# Nanobody design against a glutamine amidotransferase domain-containing protein

The target is a glutamine amidotransferase domain-containing protein from Bacteroidota: MWLLIDNYDSFSHILLDYLQQINANTVCIQNDALSLTEIINMAPKRIILSPGPKTPEQAGITMEVIRHFHDKVPILGVCLGHQAIARFLGAKVLRSPYPVHGKTSIIKHTGSGIFKGMEQNFKVMRYHSLRVEDYEETGMVPWAMASDDQSLMAFGHQHYPLTGIQFHPESILTENGLALLKAWNTYFKNE

The starting nanobody, numbered sequentially along its chain, is: QVQLVESGGGLVQTGGSLRLSCAASGRTLSLYDMGWFRQAPGKEREFVSSISRSGRYTFYANSVKGRFTISRDNAKNTVYLQMNSLKAEDTAVYYCAAREEPRGDVKKPEAYDYWGQGTQVTVSS

Structure prediction before any mutation:
């Protein structure tokens, strides 16, 4: 069973649909619906953290879930979830001097991790006022950057099964969105 | 604060085996990621192996991969390093290390907050 934690995002149903195409046994709960103990008892095999408003610390159970599960099951963070994982790892999550209000950027990636075998320079949808900075001493491995403002767009981790994506793979304006989610599934297939 | 004490070091012939233990006190080891480092005379402390606090994820230096196995028993508050097929270049003082916050590169000593005093491993030909 995969668990999607919905941070009250307007498009969580699209992300859920994408995840259910990969694993039909994907369940969604809102970030204030269950206690950590109740989530532990569900025994999720993977956890996905949705986009959402506000900051990582204001995203209900999200930070507690990361702390408990970070070395137990693969966790994917999307937008706010990306920022929450980075904050947990010791990076800074700061207001961007150039907030992005629903535009696409071209990303460049390393060809590593979930980007193995993917085309360069594809479009991704961005909608965020916060960005991740100061991640050099966190064990985070940068996988993708936005070409226009050099914002971190995706990362893995050298030791933990943690993955972040700052852009919205569920958006129709994001190229390769579902393919990236499938690649995330394959990447943690006990390799 | 957690306190760490290594044991199980000694003199062993090339090709032999040793099992190092790192016993923790003061706090439960389940709160910490653990690492083993070693230091030969005149050299810098080098990474050997690490294990996550749940025990599910491990990492090894290339020089020991396939020969050494890290494990933990959180109920006994202890971390182990099983060292097989020992070579002369494995001669060093071996240190157990712990970190509570999962920040920084697990291969770097600076990522760890608590250290044992070390145990000597000597591999003779």
């Amino acid at each position: 069973m995969w668990l999607l934690i919905d941070n009250y995002d307007s498009f969580s149903h699209i992300l859920l649909d994408y995840l259910q195409q990969i694993n039909a046994n994907t369940v969604c709960i809102q970030n204030d619906a269950l206690s950590l103990t109740e989530i532990i008892n569900m025994a999720p095999k993977r956890i996905i953290l949705s986009p959402g408003p506000k900051t990582p610390e204001q995203a209900g159970i999200t930070m507690e879930v990361i702390r408990h599960f970070h070395d137990k099951v693969p966790i994917l963070g999307v937008c706010l979830g990306h920022q929450a994982i980075a904050r947990f790892l010791g990076a800074k999550v700061l207001r961007s001097p150039y907030p992005v209000h629903g535009k696409t950027s071209i990303i460049k990636h390393t060809g590593s991790g979930i980007f193995k075998g993917m085309e360069q320079n594809f479009k991704v949808m961005r909608y965020h006022s916060l960005r991740v900075e100061d991640y050099e001493e966190t064990g985070m491995v940068p996988w993708a950057m936005a070409s226009d403002d050099q914002s971190l767009m995706a990362f893995g981790h050298q030791h933990y099964p943690l993955t972040g994506i700052q852009f919205h793979p569920e958006s129709i304006l994001t190229e390769n969105g579902l393919a990236l989610l499938k690649a995330w599934n394959t990447y943690f297939k006990n390799e | 604060q957690v306190q760490l004490v290594e044991s199980g070091g000694g003199l062993v012939q090339t090709g032999g085996s040793l099992r190092l233990s790192c016993a923790a006190s003061g706090r439960t080891l389940s709160l910490y990621d653990m690492g083993w480092f070693r230091q030969a005379p005149g050299k810098e402390r080098e990474f050997v192996s690490s294990i996550s606090r749940s025990g599910r994820y491990t990492f090894y230096a290339n020089s020991v991969k396939g020969r050494f196995t890290i494990s933990r028993d959180n109920a006994k508050n202890t971390v182990y390093l099983q060292m097989n097929s020992l070579k002369a270049e494995d001669t060093a003082v071996y240190y157990c290390a712990a970190r509570e916050e999962p920040r920084g590169d697990v291969k770097k000593p600076e990522a760890y907050d608590y250290w044992g005093q070390g145990t000597q491993v000597t591999v003779s030909s």

All structures and outcomes here are computed, not measured, and real binding may differ.

## 1. Position 56

Swapping R to L at position 56, in the binder's CDR2 loop, leaves predicted binding about unchanged. Arginine packs against target K72 and hydrogen-bonds to its backbone, whereas leucine only grazes D71 and K72. That hydrogen bond appears dispensable, but the starting sequence remains the best design so far.

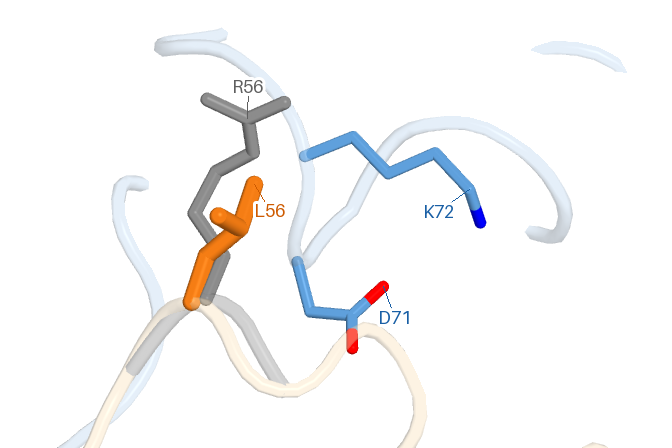
R to L at position 56 near target D71 and K72, with the old side chain gray, the new one orange and target residues blue. Throughout, dashed lines are the polar contacts of just the one model drawn; some don't hold up in repeat predictions, and the text doesn't count them.

## 2. Position 105

D to S at position 105, in CDR3, is predicted to be neutral and is not kept. The aspartate's hydrogen bond to target Q158 gives way to faint contact with E137, T138, G139, Q158 and H159, suggesting that the bond contributes little here.

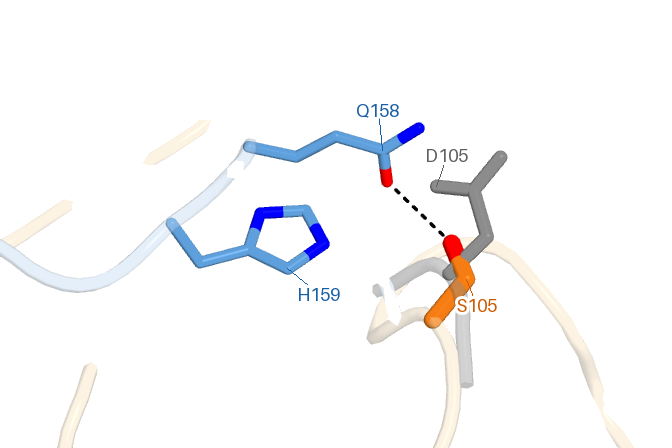
D to S at position 105, with target Q158 and H159.

## 3. Positions 105 and 106

With D to S at position 105 and V to P at position 106, computed binding goes down. The original residues hydrogen-bond to target Q158 and pack against H159, respectively, but the variant has no reliable bound structure. Since serine alone is tolerated, suspicion falls on the proline, whose ring restricts the backbone.

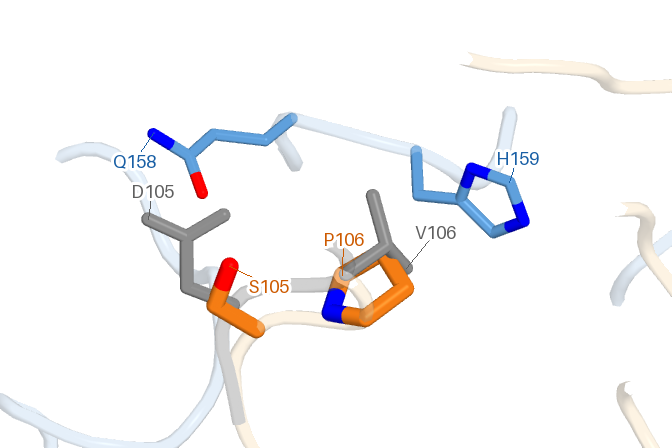
D to S at position 105 and V to P at position 106, with target Q158 and H159.

## 4. Positions 104 and 106

G to P at position 104, combined with V to P at position 106, is predicted to be deleterious. Binder G104 forms a backbone-to-backbone hydrogen bond with target E137, and V106 rests against H159. The variant cannot be placed with confidence. Proline lacks a backbone NH, and either swap could distort CDR3.

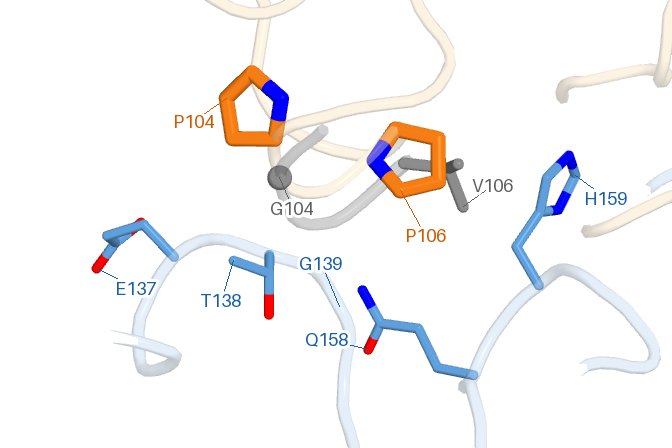
G to P at position 104 and V to P at position 106, with target E137–G139, Q158 and H159.

## 5. Position 52

The modelled interaction gets weaker with S to N at position 52, in CDR2. Serine both packs against target D71 and hydrogen-bonds to it, while the variant's placement is uncertain. Asparagine can also donate hydrogen bonds, so its greater size or different geometry may be the obstacle.

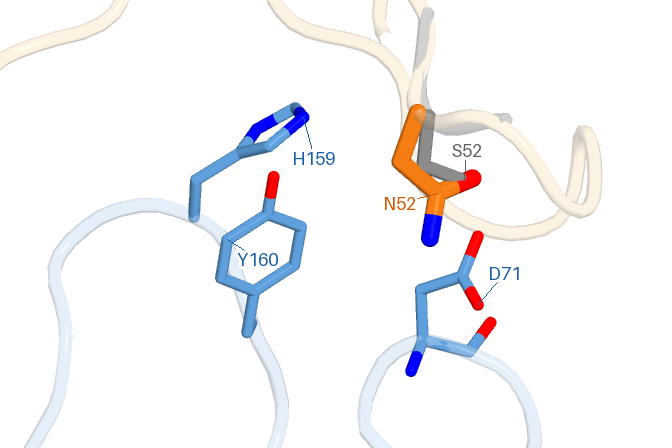
S to N at position 52, laid onto the earlier design's pose, with target D71, H159 and Y160.

## 6. Positions 102 and 104

Pairing P to T at position 102 with G to S at position 104 reduces predicted binding. Binder P102 lies against the aromatic target residues F88 and Y160, and G104 bonds to the E137 backbone. No dependable complex emerges. Either poorer ring packing or the loss of glycine's flexibility could be responsible.

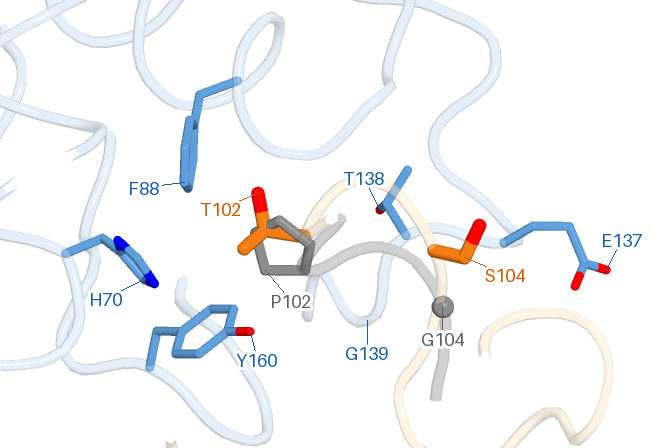
P to T at position 102 and G to S at position 104, with target H70, F88, E137–G139 and Y160.

## 7. Position 53

The variant with R to N at position 53, in CDR2, underperforms in silico, and its binding mode is unresolved. Binder R53 hydrogen-bonds to target D71 through its backbone, which asparagine could also do, so this contact does not explain the result. Losing a positive charge near D71 may matter.

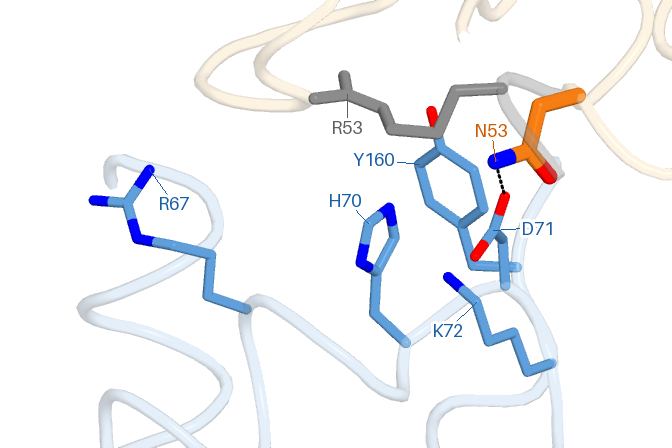
R to N at position 53, with target R67, H70, D71, K72 and Y160.

## 8. Positions 54 and 57

Computed binding drops after S to G at position 54 and Y to Q at position 57, both in CDR2. Binder S54 hydrogen-bonds to target D71 through side chain and backbone, and Y57 packs against D71 and P161. The variant lacks both the hydroxyl and the ring and finds no settled position. Either loss could account for this.

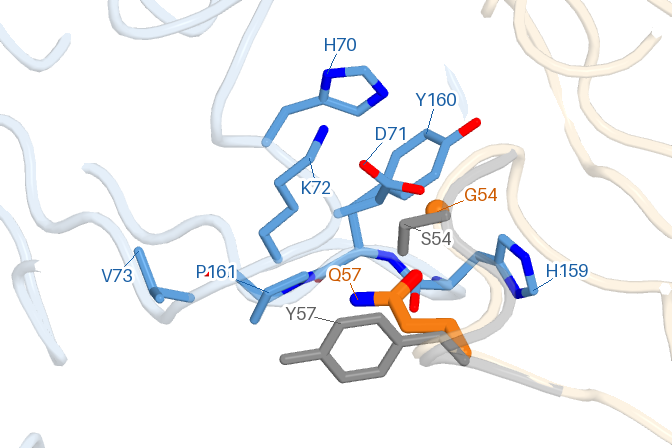
S to G at position 54 and Y to Q at position 57, laid onto the earlier design's pose, with target H70–V73 and H159–P161.

## 9. Positions 99 and 102

R to K at position 99 and P to L at position 102, both in CDR3, together weaken the modelled interaction. Binder R99 hydrogen-bonds to target Y160, while P102 packs against that residue and F88. The swaps preserve charge and hydrophobicity, yet the complex becomes uncertain, suggesting that shape matters at one or both positions.

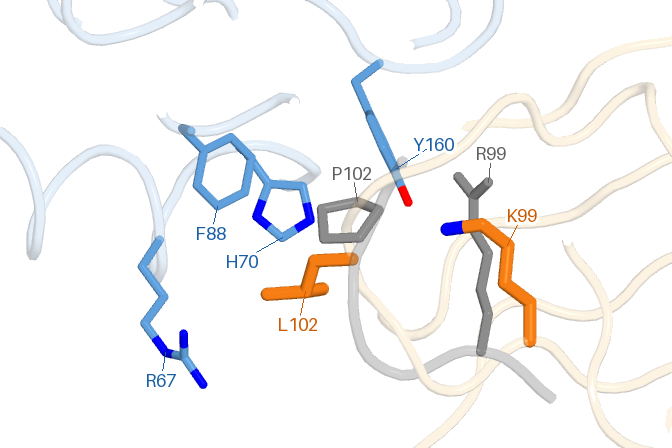
R to K at position 99 and P to L at position 102, with target R67, H70, F88 and Y160.

## 10. Positions 99 and 106

For R to A at position 99 with V to P at position 106, predicted binding is reduced and no trustworthy structure results. Alanine cannot supply arginine's hydrogen bond to target Y160, and proline replaces the valine against H159. This proline also appears in earlier weakened variants, so the cost of alanine is unknown.

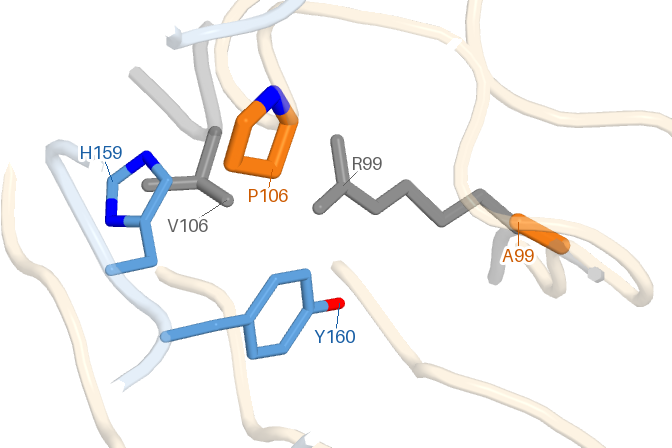
R to A at position 99 and V to P at position 106, with target H159 and Y160.

## 11. Positions 58 and 105

T to Y at position 58, in CDR2, together with D to S at position 105, has little effect on computed binding. Threonine only brushes target H159, and tyrosine makes no lasting contact. Serine again gives up the bond to Q158, while binder K108 gains a salt bridge with target E137. Neither swap is retained.

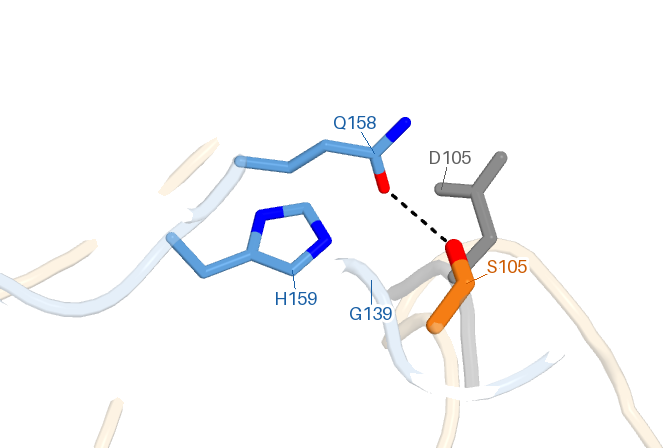
D to S at position 105, with target G139, Q158 and H159.

## 12. Position 102

On its own, P to L at position 102 is predicted to be deleterious. Proline packs against target F88 and Y160, whereas the leucine variant cannot be reliably positioned. Hydrophobicity alone seems insufficient, and proline's compact ring or its hold on the backbone probably matters. This swap could explain round 9 without any effect from lysine.

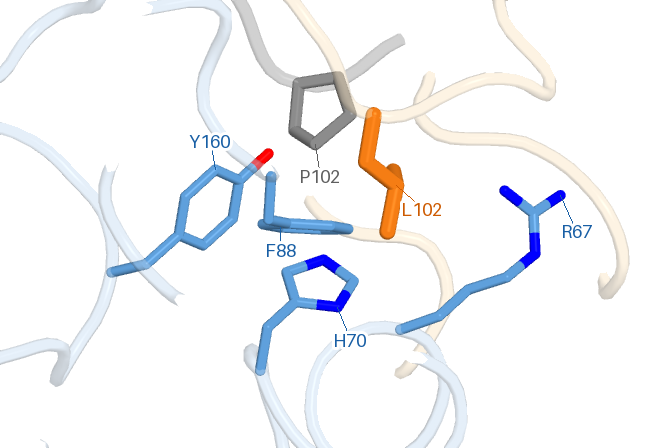
P to L at position 102, with target R67, H70, F88 and Y160.

## 13. Positions 53 and 104

Combining R to W at position 53 with G to S at position 104 lowers predicted binding and leaves the complex ill-defined. The original residues use their backbones to bond with target D71 and E137, respectively. A bulky ring at 53 or an added side chain at 104 might disturb these bonds, but the effects cannot be separated.

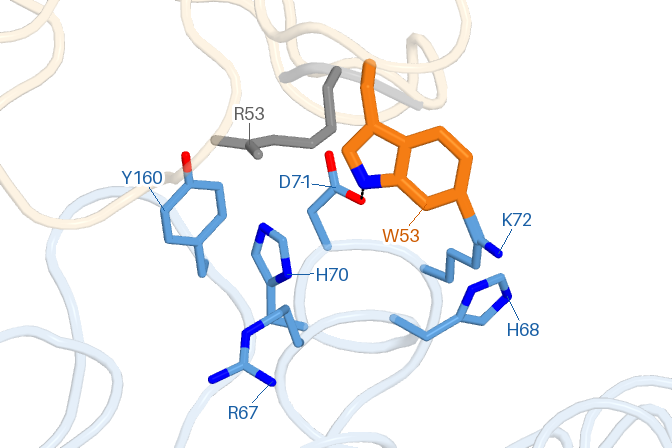
R to W at position 53, with target R67, H68, H70, D71, K72 and Y160.

## 14. Positions 56 and 103

With R to L at position 56 and R to S at position 103, in CDR3, predicted binding is improved. Leucine packs against target K72 without arginine's hydrogen bond, and serine keeps the contact with L89 but loses G90. Binder S52 and P102 gain backbone hydrogen bonds to target H159 and Y160, respectively, and binder F59 now packs against Q158.

Because leucine alone is neutral, the gain probably comes from serine or from the combination. A smaller residue at 103 may let CDR3 settle closer. Both swaps enter the best design so far.

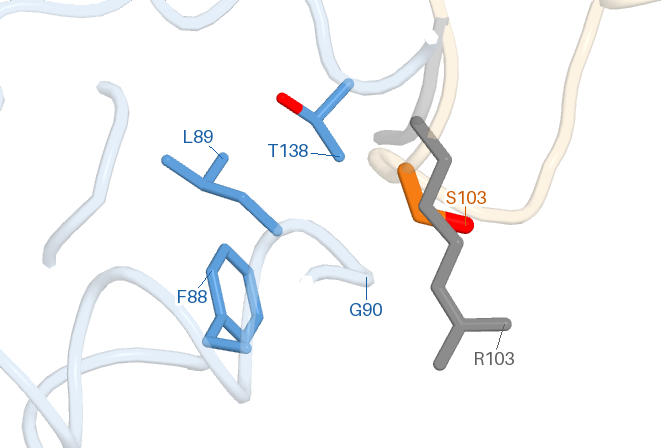
R to S at position 103, with target F88, L89, G90 and T138.

## 15. Positions 57 and 59

Adding Y to R at position 57 and F to I at position 59, in CDR2, makes the modelled interaction stronger. Tyrosine by now packs against target D71, K72, P161 and E191 and hydrogen-bonds to E191. Arginine still packs against D71 and P161, forms a salt bridge with E191, and hydrogen-bonds to the D71 and K72 backbone. Packing at position 59 shifts from target Q158 to H159.

Binder G104 gains a backbone bond with target L89, while the new backbone bonds from round 14 and the bond from binder D105 to Q158 disappear. A long, positive side chain plausibly suits this acidic patch, although neither swap is tested alone. Both are carried forward.

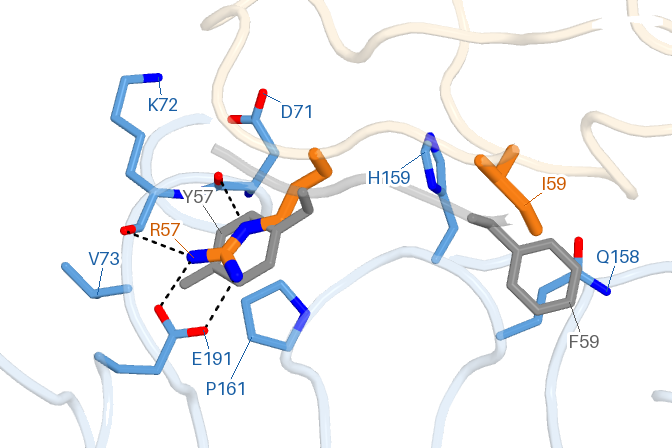
Y to R at position 57 and F to I at position 59, with target D71–V73, Q158, H159, P161 and E191.

## 16. Position 105

In this background, D to S at position 105 underperforms the best design so far in silico. Serine keeps the backbone bond that aspartate now makes with target E137, removes a negative charge near that glutamate, and adds a hydrogen bond to Q158. These seemingly favorable changes do not explain the decline, and aspartate stays. A neutral swap need not remain neutral once other residues change.

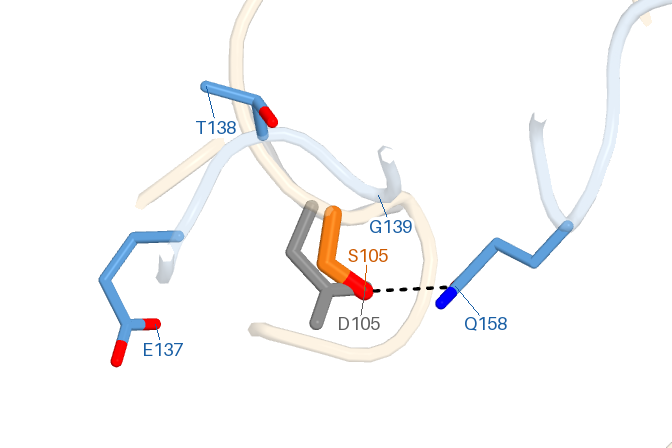
D to S at position 105, with target E137–G139 and Q158.

## 17. Position 30

Computed binding goes up with S to D at position 30, in CDR1, and the swap is kept. Neither residue makes steady contact with the target, but binder D105 regains its hydrogen bond to target Q158, and binder V106 adds a backbone bond to it. The effect is presumably indirect, perhaps through charge or loop positioning.

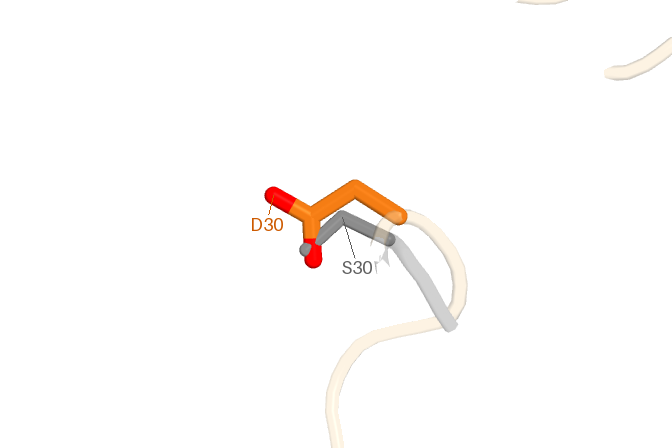
S to D at position 30, with no target residue close enough to be drawn.

## What the predictions favor

The best design overall comes from round 17 and carries D30, L56, R57, I59 and S103. It has a confidently modelled interface and far better predicted binding than the start.

Its sequence is: QVQLVESGGGLVQTGGSLRLSCAASGRTLDLYDMGWFRQAPGKEREFVSSISRSGLRTIYANSVKGRFTISRDNAKNTVYLQMNSLKAEDTAVYYCAAREEPSGDVKKPEAYDYWGQGTQVTVSS

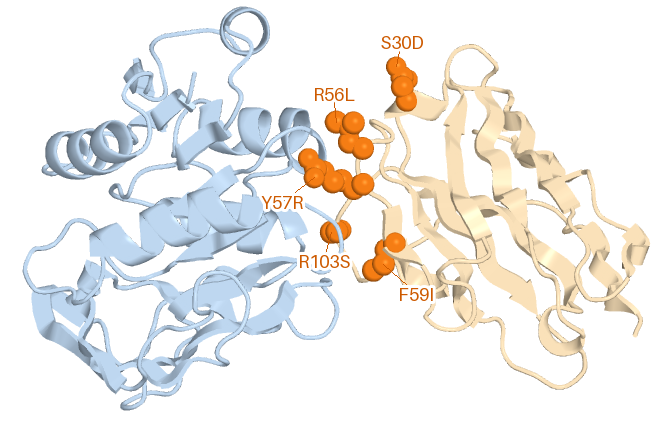
The final complex, with the target pale blue, the binder pale orange and side chains that differ from the start as orange spheres.

Around target D71, the predictions favor small hydroxyl side chains at binder positions 52 and 54, with arginine retained at 53. Beside them, L56 packs against target K72, R57 reaches the negative charge of E191, and I59 lies against Q158 and H159.

In the binder's CDR3, the predictions favor proline at 102 against target H70, F88 and Y160, a small residue at 103 against L89, and glycine at 104 bonding through its backbone. Binder R99 hydrogen-bonds to target Y160, E101 pairs with R67, and D105 and V106 engage Q158. Away from the contact surface, aspartate is preferred to serine at binder position 30.

The clearest swaps to avoid, on these predictions, are asparagine at 52 or 53, leucine at 102 and, in the improved background, serine at 105. Proline at 106 and replacements of G104 or R99 also accompany weaker computed binding, although each is tested only alongside another swap.